# Shaping a nanobody against a Bacillales regulatory protein

A phenylalanine, the only aromatic residue of the binding site, sits on a strand of the target, a regulatory protein from Bacillales. The surrounding strands and helices mix aliphatic and charged side chains.

Target sequence: MTTLKIGHGNIVIAHRVLTIEEAATETVRRIMRKEQDENRLVDGTAGHKTRSLIFMNSGHVVASAIRKKTLIRRLKEKRSGKNKDGNHVDSE

Starting nanobody: QVQLVESGGGLVQAGGSLRLSCAASGFIPGNHFMYWYRQAPGKEREWVAAILEVLGITEYADSVKGRFTISRDNAKNTVYLQMNSLKPEDTAVYYCYVSFDDDYWGQGTQVTVSA

In silico complex, binder last:
Amino acid sequence: MTTLKIGHGNIVIAHRVLTIEEAATETVRRIMRKEQDENRLVDGTAGHKTRSLIFMNSGHVVASAIRKKTLIRRLKEKRSGKNKDGNHVDSE
Amino acid sequence: QVQLVESGGGLVQAGGSLRLSCAASGFIPGNHFMYWYRQAPGKEREWVAAILEVLGITEYADSVKGRFTISRDNAKNTVYLQMNSLKPEDTAVYYCYVSFDDDYWGQGTQVTVSA
């Protein structure tokens, strides 16, 4: 089982992640509000600014305060079989 | 390597229809948001439509809602934009876009709507 760290002590199962989008665009913010209204949004930000949305194969969307680029890099490292990713991305 | 190639553009009279296609290669079908953007001469590129087919999510810009339909066949690496009731204001280069590990843009297809 391979996990993806998404900030504030939260994790998701890496193989269940479909896609990750930056939350900065109006398009993605519309999607986020729609998913929240339908109770499919999981808040993983601990009250910090949402920087990305993680779309899960379960149909849930997880909000993260971690930037899309960082999450994508972590995800690629998990899927490539490399376990070394440097220590700089985990706690921010 | 990810490549996106748009097709189906052309000249059409106002009130007409066109269907754009975006052939995608180098990535997994259906599991990523696919977008259509457009850019008219001298204007900023603007978002048109978005789809995440596996979860049944679609969204449209207000200016095209009700006239345009984005779709994708999970068995194909192709995204479609069905454009109905076309107006001269829809004249633009239409771009296919995907964003997962990087930003990938197609080269665009020209749509021209004559009065």

All structures and binding changes here are computational predictions, not experimental observations. Residues are numbered sequentially along each chain, not by an antibody scheme.

At the start, binder F33 in CDR1 and L52, L55 and I57 in CDR2 gather around that phenylalanine, target F55. Binder Y35 hydrogen-bonds to target E21, and binder S99 to target K68. Binder E59, D62 and D101 form salt bridges with target K34, R30 and K76, respectively. Each trial mutates the incumbent, the best binder so far.

## Trial 1: P29F/N31S

P29F/N31S, in CDR1, leaves predicted affinity about the same, so the starting design remains the incumbent. Binder position 29 has no lasting target contact with either side chain. N31 rests against target L18, whereas the shorter serine only grazes L18 and T19. Binder V54 gains contact with target L18 while binder L55 loses target G59, so the small shifts may cancel.

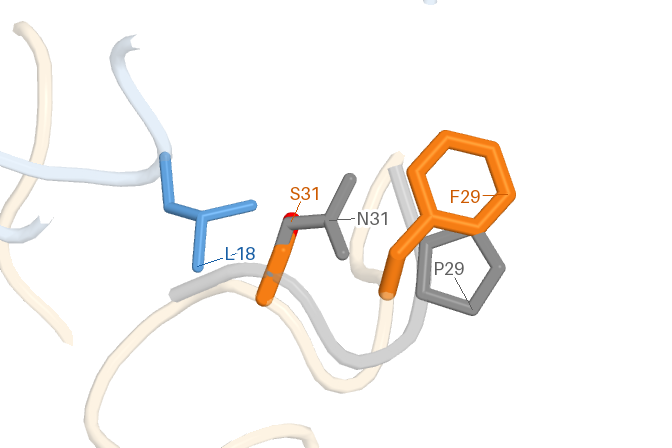
N31S and P29F with target L18, showing old side chains in gray, new ones in orange and target residues in blue. Throughout, dashed lines are the polar contacts of just the one model drawn; the discussion ignores those that don't recur across predictions.

## Trial 2: L52P/F100L/D101P

With L52P/F100L/D101P, the modelled interaction gets much weaker, and the variant is dropped. It cannot be placed reliably on the target. In the incumbent, binder L52 lies against target F55, binder D101 pairs with target K76, and binder F100 skims target K68 and I72. Prolines remove useful side chains and may distort both CDR2 and CDR3.

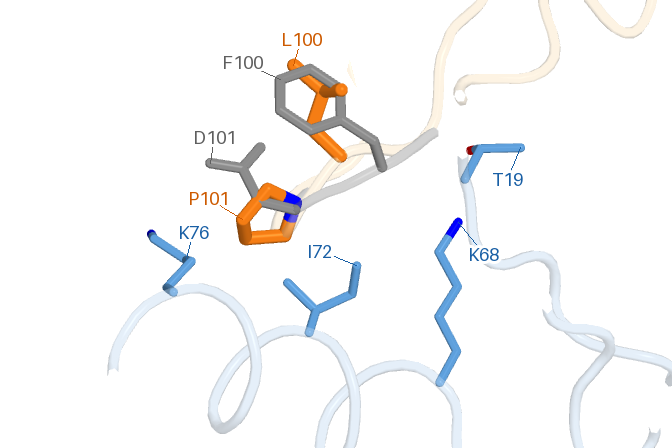
D101P and F100L, laid onto the earlier design's pose, with target T19, K68, I72 and K76.

## Trial 3: T58I/F100G

Predicted affinity is higher with T58I/F100G, which becomes the incumbent. Binder position 58, in CDR2, only brushes target K34 before and after. In CDR3, a loosely engaged phenylalanine gives way to a glycine whose backbone hydrogen-bonds to target K68, and binder S99 gains a hydrogen bond to target E21. Removing the ring plausibly lets the loop settle against these charged residues, though neither mutation is tested alone.

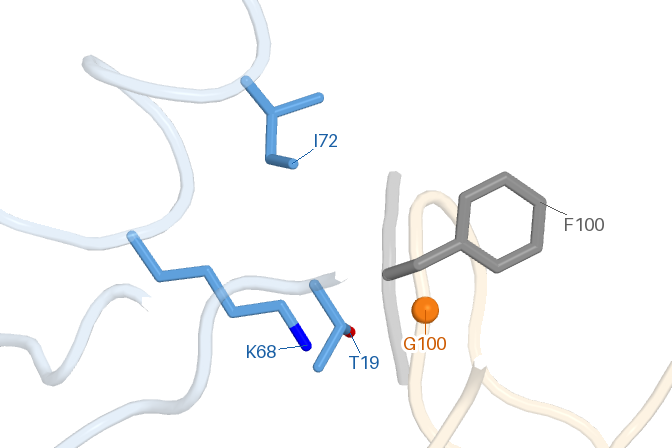
F100G beside target T19, K68 and I72.

## Trial 4: I58D/S99I

I58D/S99I makes the modelled interaction far weaker and is discarded. No dependable binding arrangement emerges. Binder S99 hydrogen-bonds to target E21 and K68, which an isoleucine side chain cannot do. That seems the likelier cause, although aspartate at the peripheral binder position 58 may contribute.

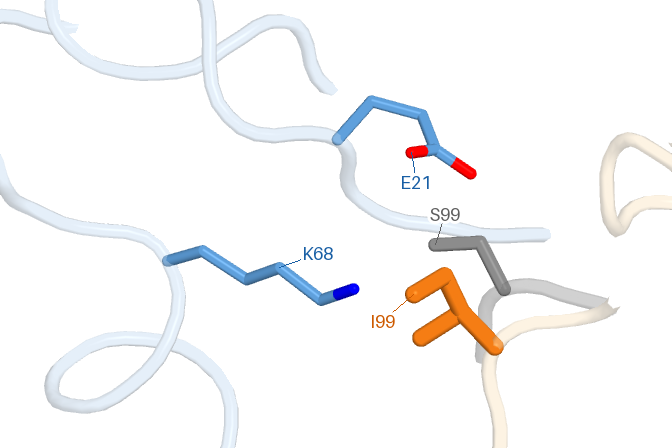
S99I, overlaid on the earlier design's pose, with target E21 and K68.

## Trial 5: F33M/S99T

For F33M/S99T, predicted affinity is lower, and the incumbent stands. Methionine keeps the ring's contacts with target E21, I31 and F55 but loses T19. Threonine still bonds to target E21, yet both it and the backbone of binder G100 lack the bond to target K68. Even an added methyl group may be enough to disturb this part of CDR3.

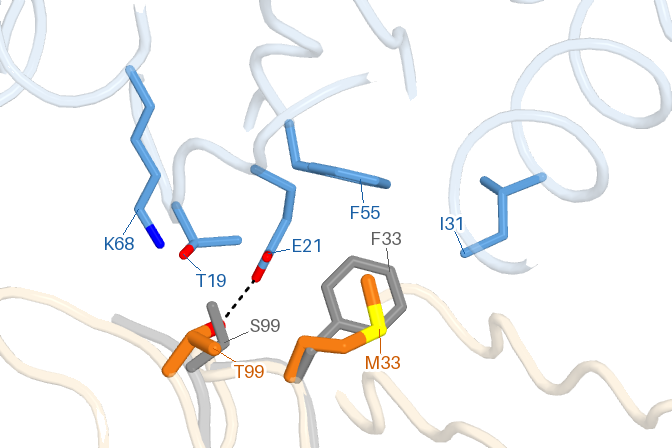
F33M and S99T among target T19, E21, I31, F55 and K68.

## Trial 6: N31L/Y35W

The modelled interaction gets weaker with N31L/Y35W, so neither CDR1 mutation is kept. Leucine makes fuller contact with target L18. Tryptophan, however, loses the tyrosine's hydrogen bond to target E21 and only skims E21, T27 and V28, while binder S99 loses its bond to target K68. The polar losses appear to outweigh the added packing.

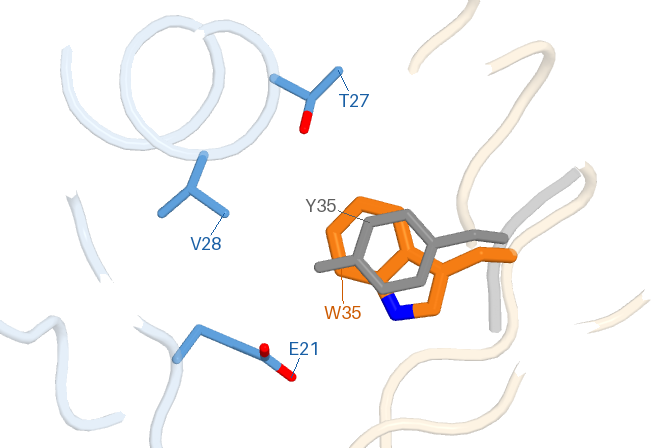
Y35W near target E21, T27 and V28.

## Trial 7: H32S/D101I

H32S/D101I gives higher predicted affinity and is carried forward. In CDR1, serine gives up the histidine's faint contact with target T19. In CDR3, the incumbent's D101 lies against target I72 and K76 without its original salt bridge, and isoleucine contacts I72 alone. A hydrocarbon side chain probably suits that nonpolar helix residue better than an unpaired carboxylate does.

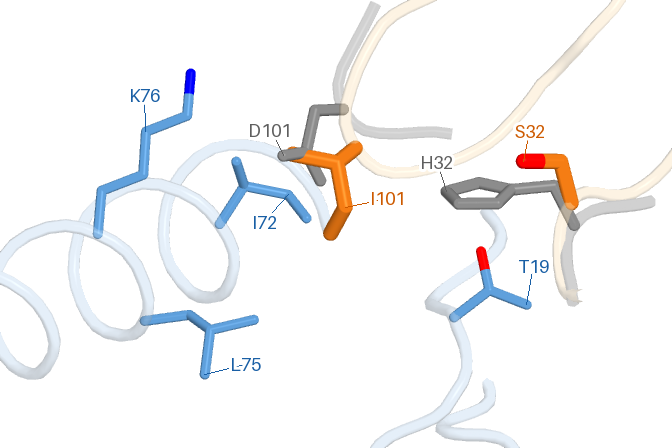
D101I and H32S with target T19, I72, L75 and K76.

## Trial 8: F33V/A50S/D102L

Predicted affinity is much lower for F33V/A50S/D102L, which is set aside. Its position on the target is uncertain. In the incumbent, binder A50 and D102 only graze target T27 and K76, respectively, whereas binder F33 spans target T19, E21, I31 and F55. Valine is probably too short to fill that space, though the other mutations may share the blame.

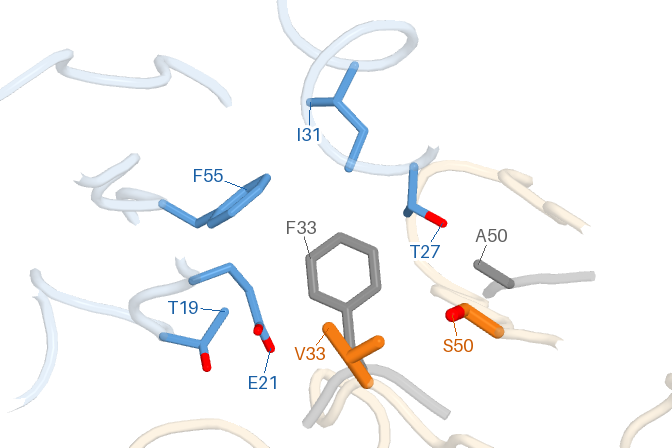
F33V and A50S with target T19, E21, T27, I31 and F55.

## Trial 9: F33I/I101D

F33I/I101D leaves the modelled interaction far weaker, and the incumbent holds. Isoleucine at binder position 33 reaches target E21 and F55 but not T19 or I31. The restored aspartate touches target K76 instead of I72, and binder E59 stops resting against target I31 and K34. Poorer nonpolar packing in several places could explain the drop.

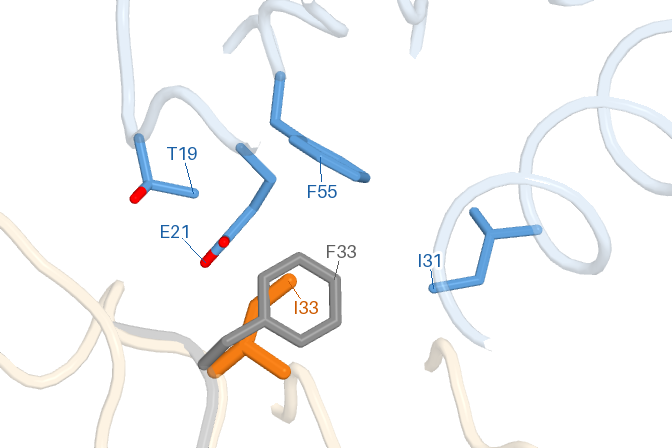
F33I facing target T19, E21, I31 and F55.

## Trial 10: L52P/G100R

With L52P/G100R, predicted affinity is far lower, and both mutations are rejected. There is no trustworthy complex to inspect. Proline again removes the leucine that meets target F55. Arginine brings bulk and positive charge to where binder G100 bonds to the likewise positive target K68. Either could be damaging.

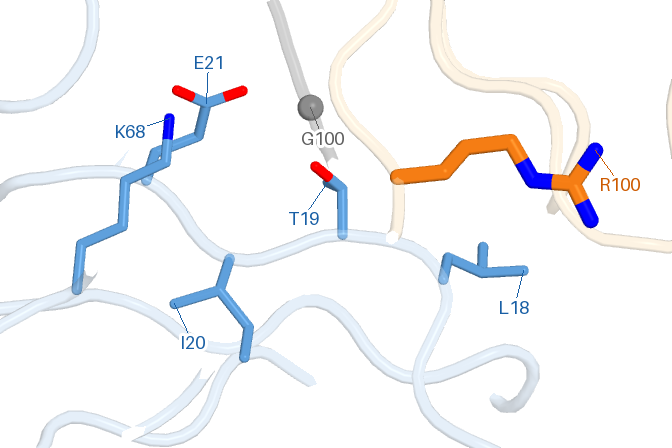
G100R beside target L18, T19, I20, E21 and K68.

## Trial 11: N31G/D103E

The modelled interaction gets stronger with N31G/D103E, the new incumbent. Contacts at the mutated positions do not explain this: glycine gives up the asparagine's packing and hydrogen bond to the backbone of target L18, and glutamate, in CDR3, loses the aspartate's salt bridge to target K68. Elsewhere, binder framework residue W47 gains target E26, and the backbone of binder G100 bonds to target E21. The nanobody may be seated a little differently.

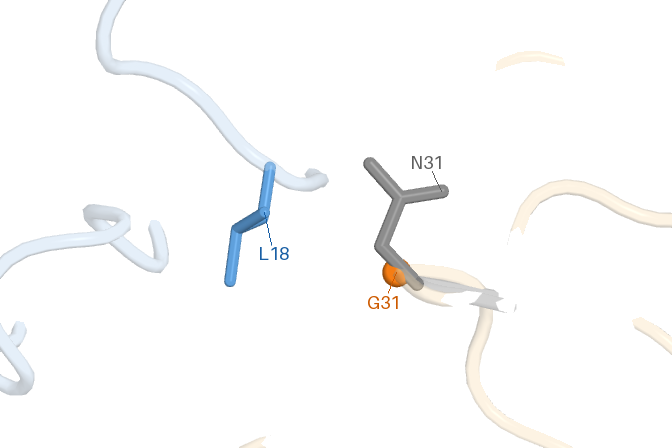
N31G next to target L18.

## Trial 12: F33R/I58T

F33R/I58T has much lower predicted affinity and is not retained. Its binding geometry is unresolved. Threonine at binder position 58 was tolerated in the starting design, so suspicion falls on arginine. Despite the nearby target E21, burying a charge beside target I31 and F55 is likely to be costly.

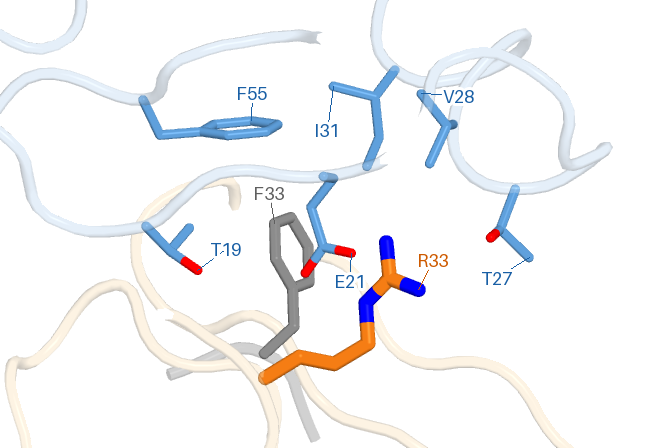
F33R among target T19, E21, T27, V28, I31 and F55.

## Trial 13: G31L/I57V

After G31L/I57V, the modelled interaction is much weaker, leaving the incumbent unchanged. Leucine, like glycine, hardly engages target L18 and T19. Valine keeps target I31 but no longer reaches target F55, and binder L52 loses that ring too. Removing a single carbon may thus loosen CDR2's hydrophobic cluster, although an effect of leucine on CDR1 cannot be excluded.

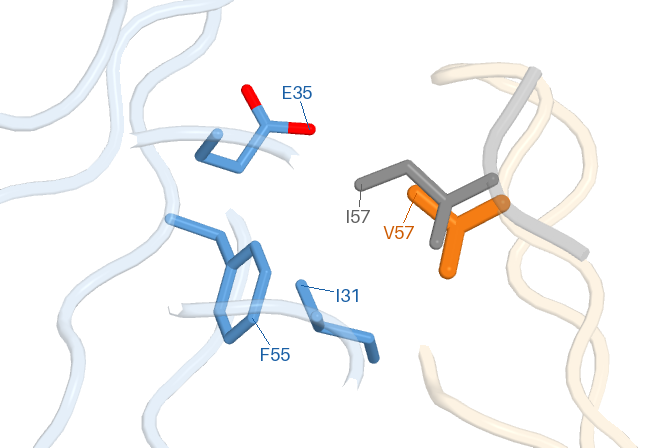
I57V with target I31, E35 and F55.

## Trial 14: A50T/I57H/E59F

Predicted affinity is far lower with A50T/I57H/E59F, all in CDR2, and none is kept. Threonine gains packing and a hydrogen bond with target T27, and phenylalanine lies against target R30 and I31. Histidine, though, only skirts target I31 and F55, where isoleucine fits closely, and binder G100 loses its bond to target E21. The new contacts apparently cannot make up for these losses.

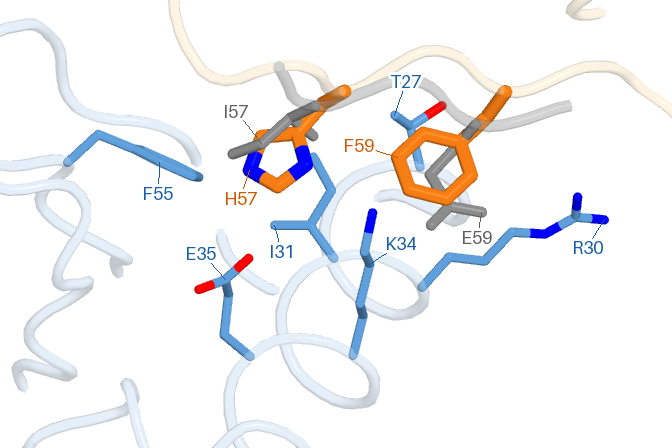
E59F and I57H with target T27, R30, I31, K34, E35 and F55.

## Trial 15: G31D/F33Q

G31D/F33Q makes the modelled interaction much weaker, so the incumbent stays. The variant has no convincing placement. Glutamine is polar and flexible, probably a poor substitute for a flat ring against target I31 and F55. Aspartate may add a penalty by placing charge near the nonpolar target L18.

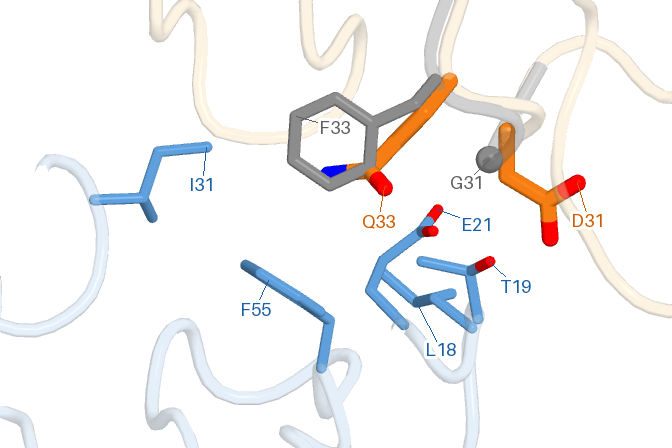
F33Q and G31D with target L18, T19, E21, I31 and F55.

## Trial 16: S32Y/G100D

For S32Y/G100D, predicted affinity is much lower, and the pair is dropped. Neither residue at binder position 32 holds a target contact. Aspartate loses the glycine's backbone hydrogen bonds to target E21 and K68, and merely brushes K68 despite their opposite charges. Repulsion from target E21, or a loop shape that favors glycine, could account for this.

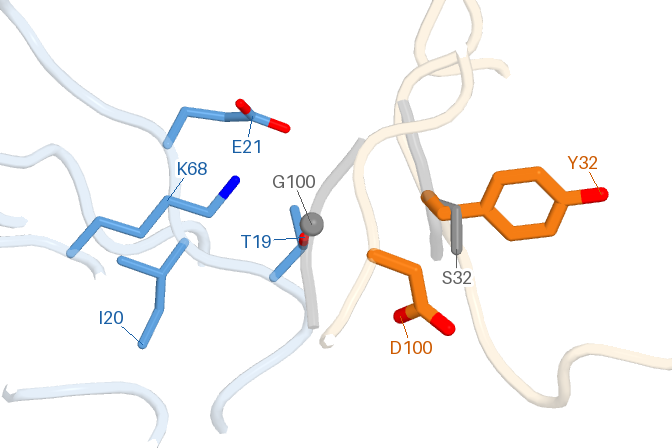
G100D and S32Y with target T19, I20, E21 and K68.

## Trial 17: I28T/M34V/V54A

With I28T/M34V/V54A, the modelled interaction gets stronger, and the variant becomes the incumbent. Binder positions 28 and 34, in CDR1, have no persistent target contact before or after. In CDR2, alanine nestles against target L18, which valine only grazed, and binder L52 now reaches it too. The smaller residue may allow a closer approach, though indirect CDR1 effects remain possible.

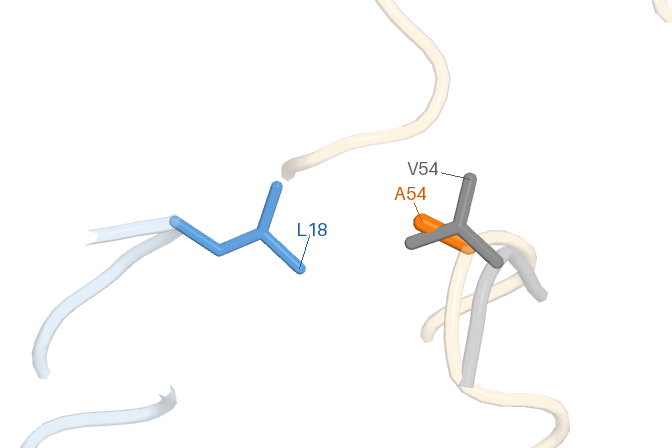
V54A beside target L18.

## What this target wants from a binder

The best design overall comes from trial 17, with predicted affinity far higher than at the start and a confidently modelled interface. It carries I28T/N31G/H32S/M34V/V54A/T58I/F100G/D101I/D103E.

Final nanobody: QVQLVESGGGLVQAGGSLRLSCAASGFTPGGSFVYWYRQAPGKEREWVAAILEALGIIEYADSVKGRFTISRDNAKNTVYLQMNSLKPEDTAVYYCYVSGIDEYWGQGTQVTVSA

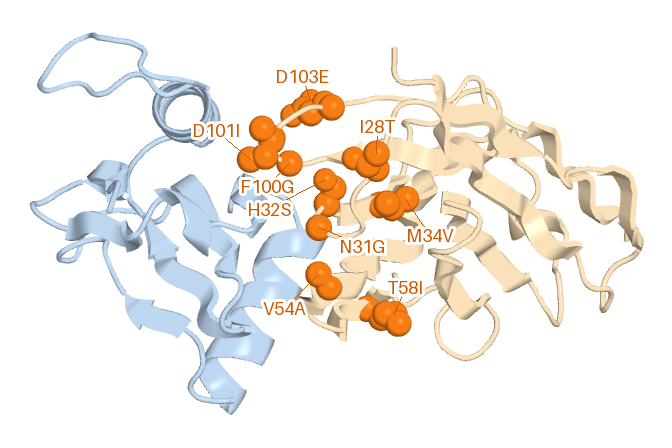
The final complex, with the target in pale blue, the binder in pale orange and side chains that differ from the start as orange spheres.

The predictions favor a close hydrophobic fit over target L18, I31 and F55. The binder supplies it with an aromatic ring at 33, leucines at 52 and 55, isoleucine at 57 and a small residue at 54. A nonpolar side chain at binder position 101 covers target I72.

Target E21 and K68 appear best served by neutral hydrogen-bonding groups: binder Y35, the small S99 and the backbone of G100. Acidic residues complement the basic helices, with binder E59, D62, D102 and E103 pairing with target K34, R30, K76 and K68, respectively, in the final model. Several of these salt bridges come and go between designs, so they seem less decisive.

The predictions disfavor variants that replace binder F33, shorten I57 or make it polar, put proline at 52, swap Y35 for tryptophan, or enlarge S99 or G100. Because the mutations always come in combination, each of these preferences remains an inference.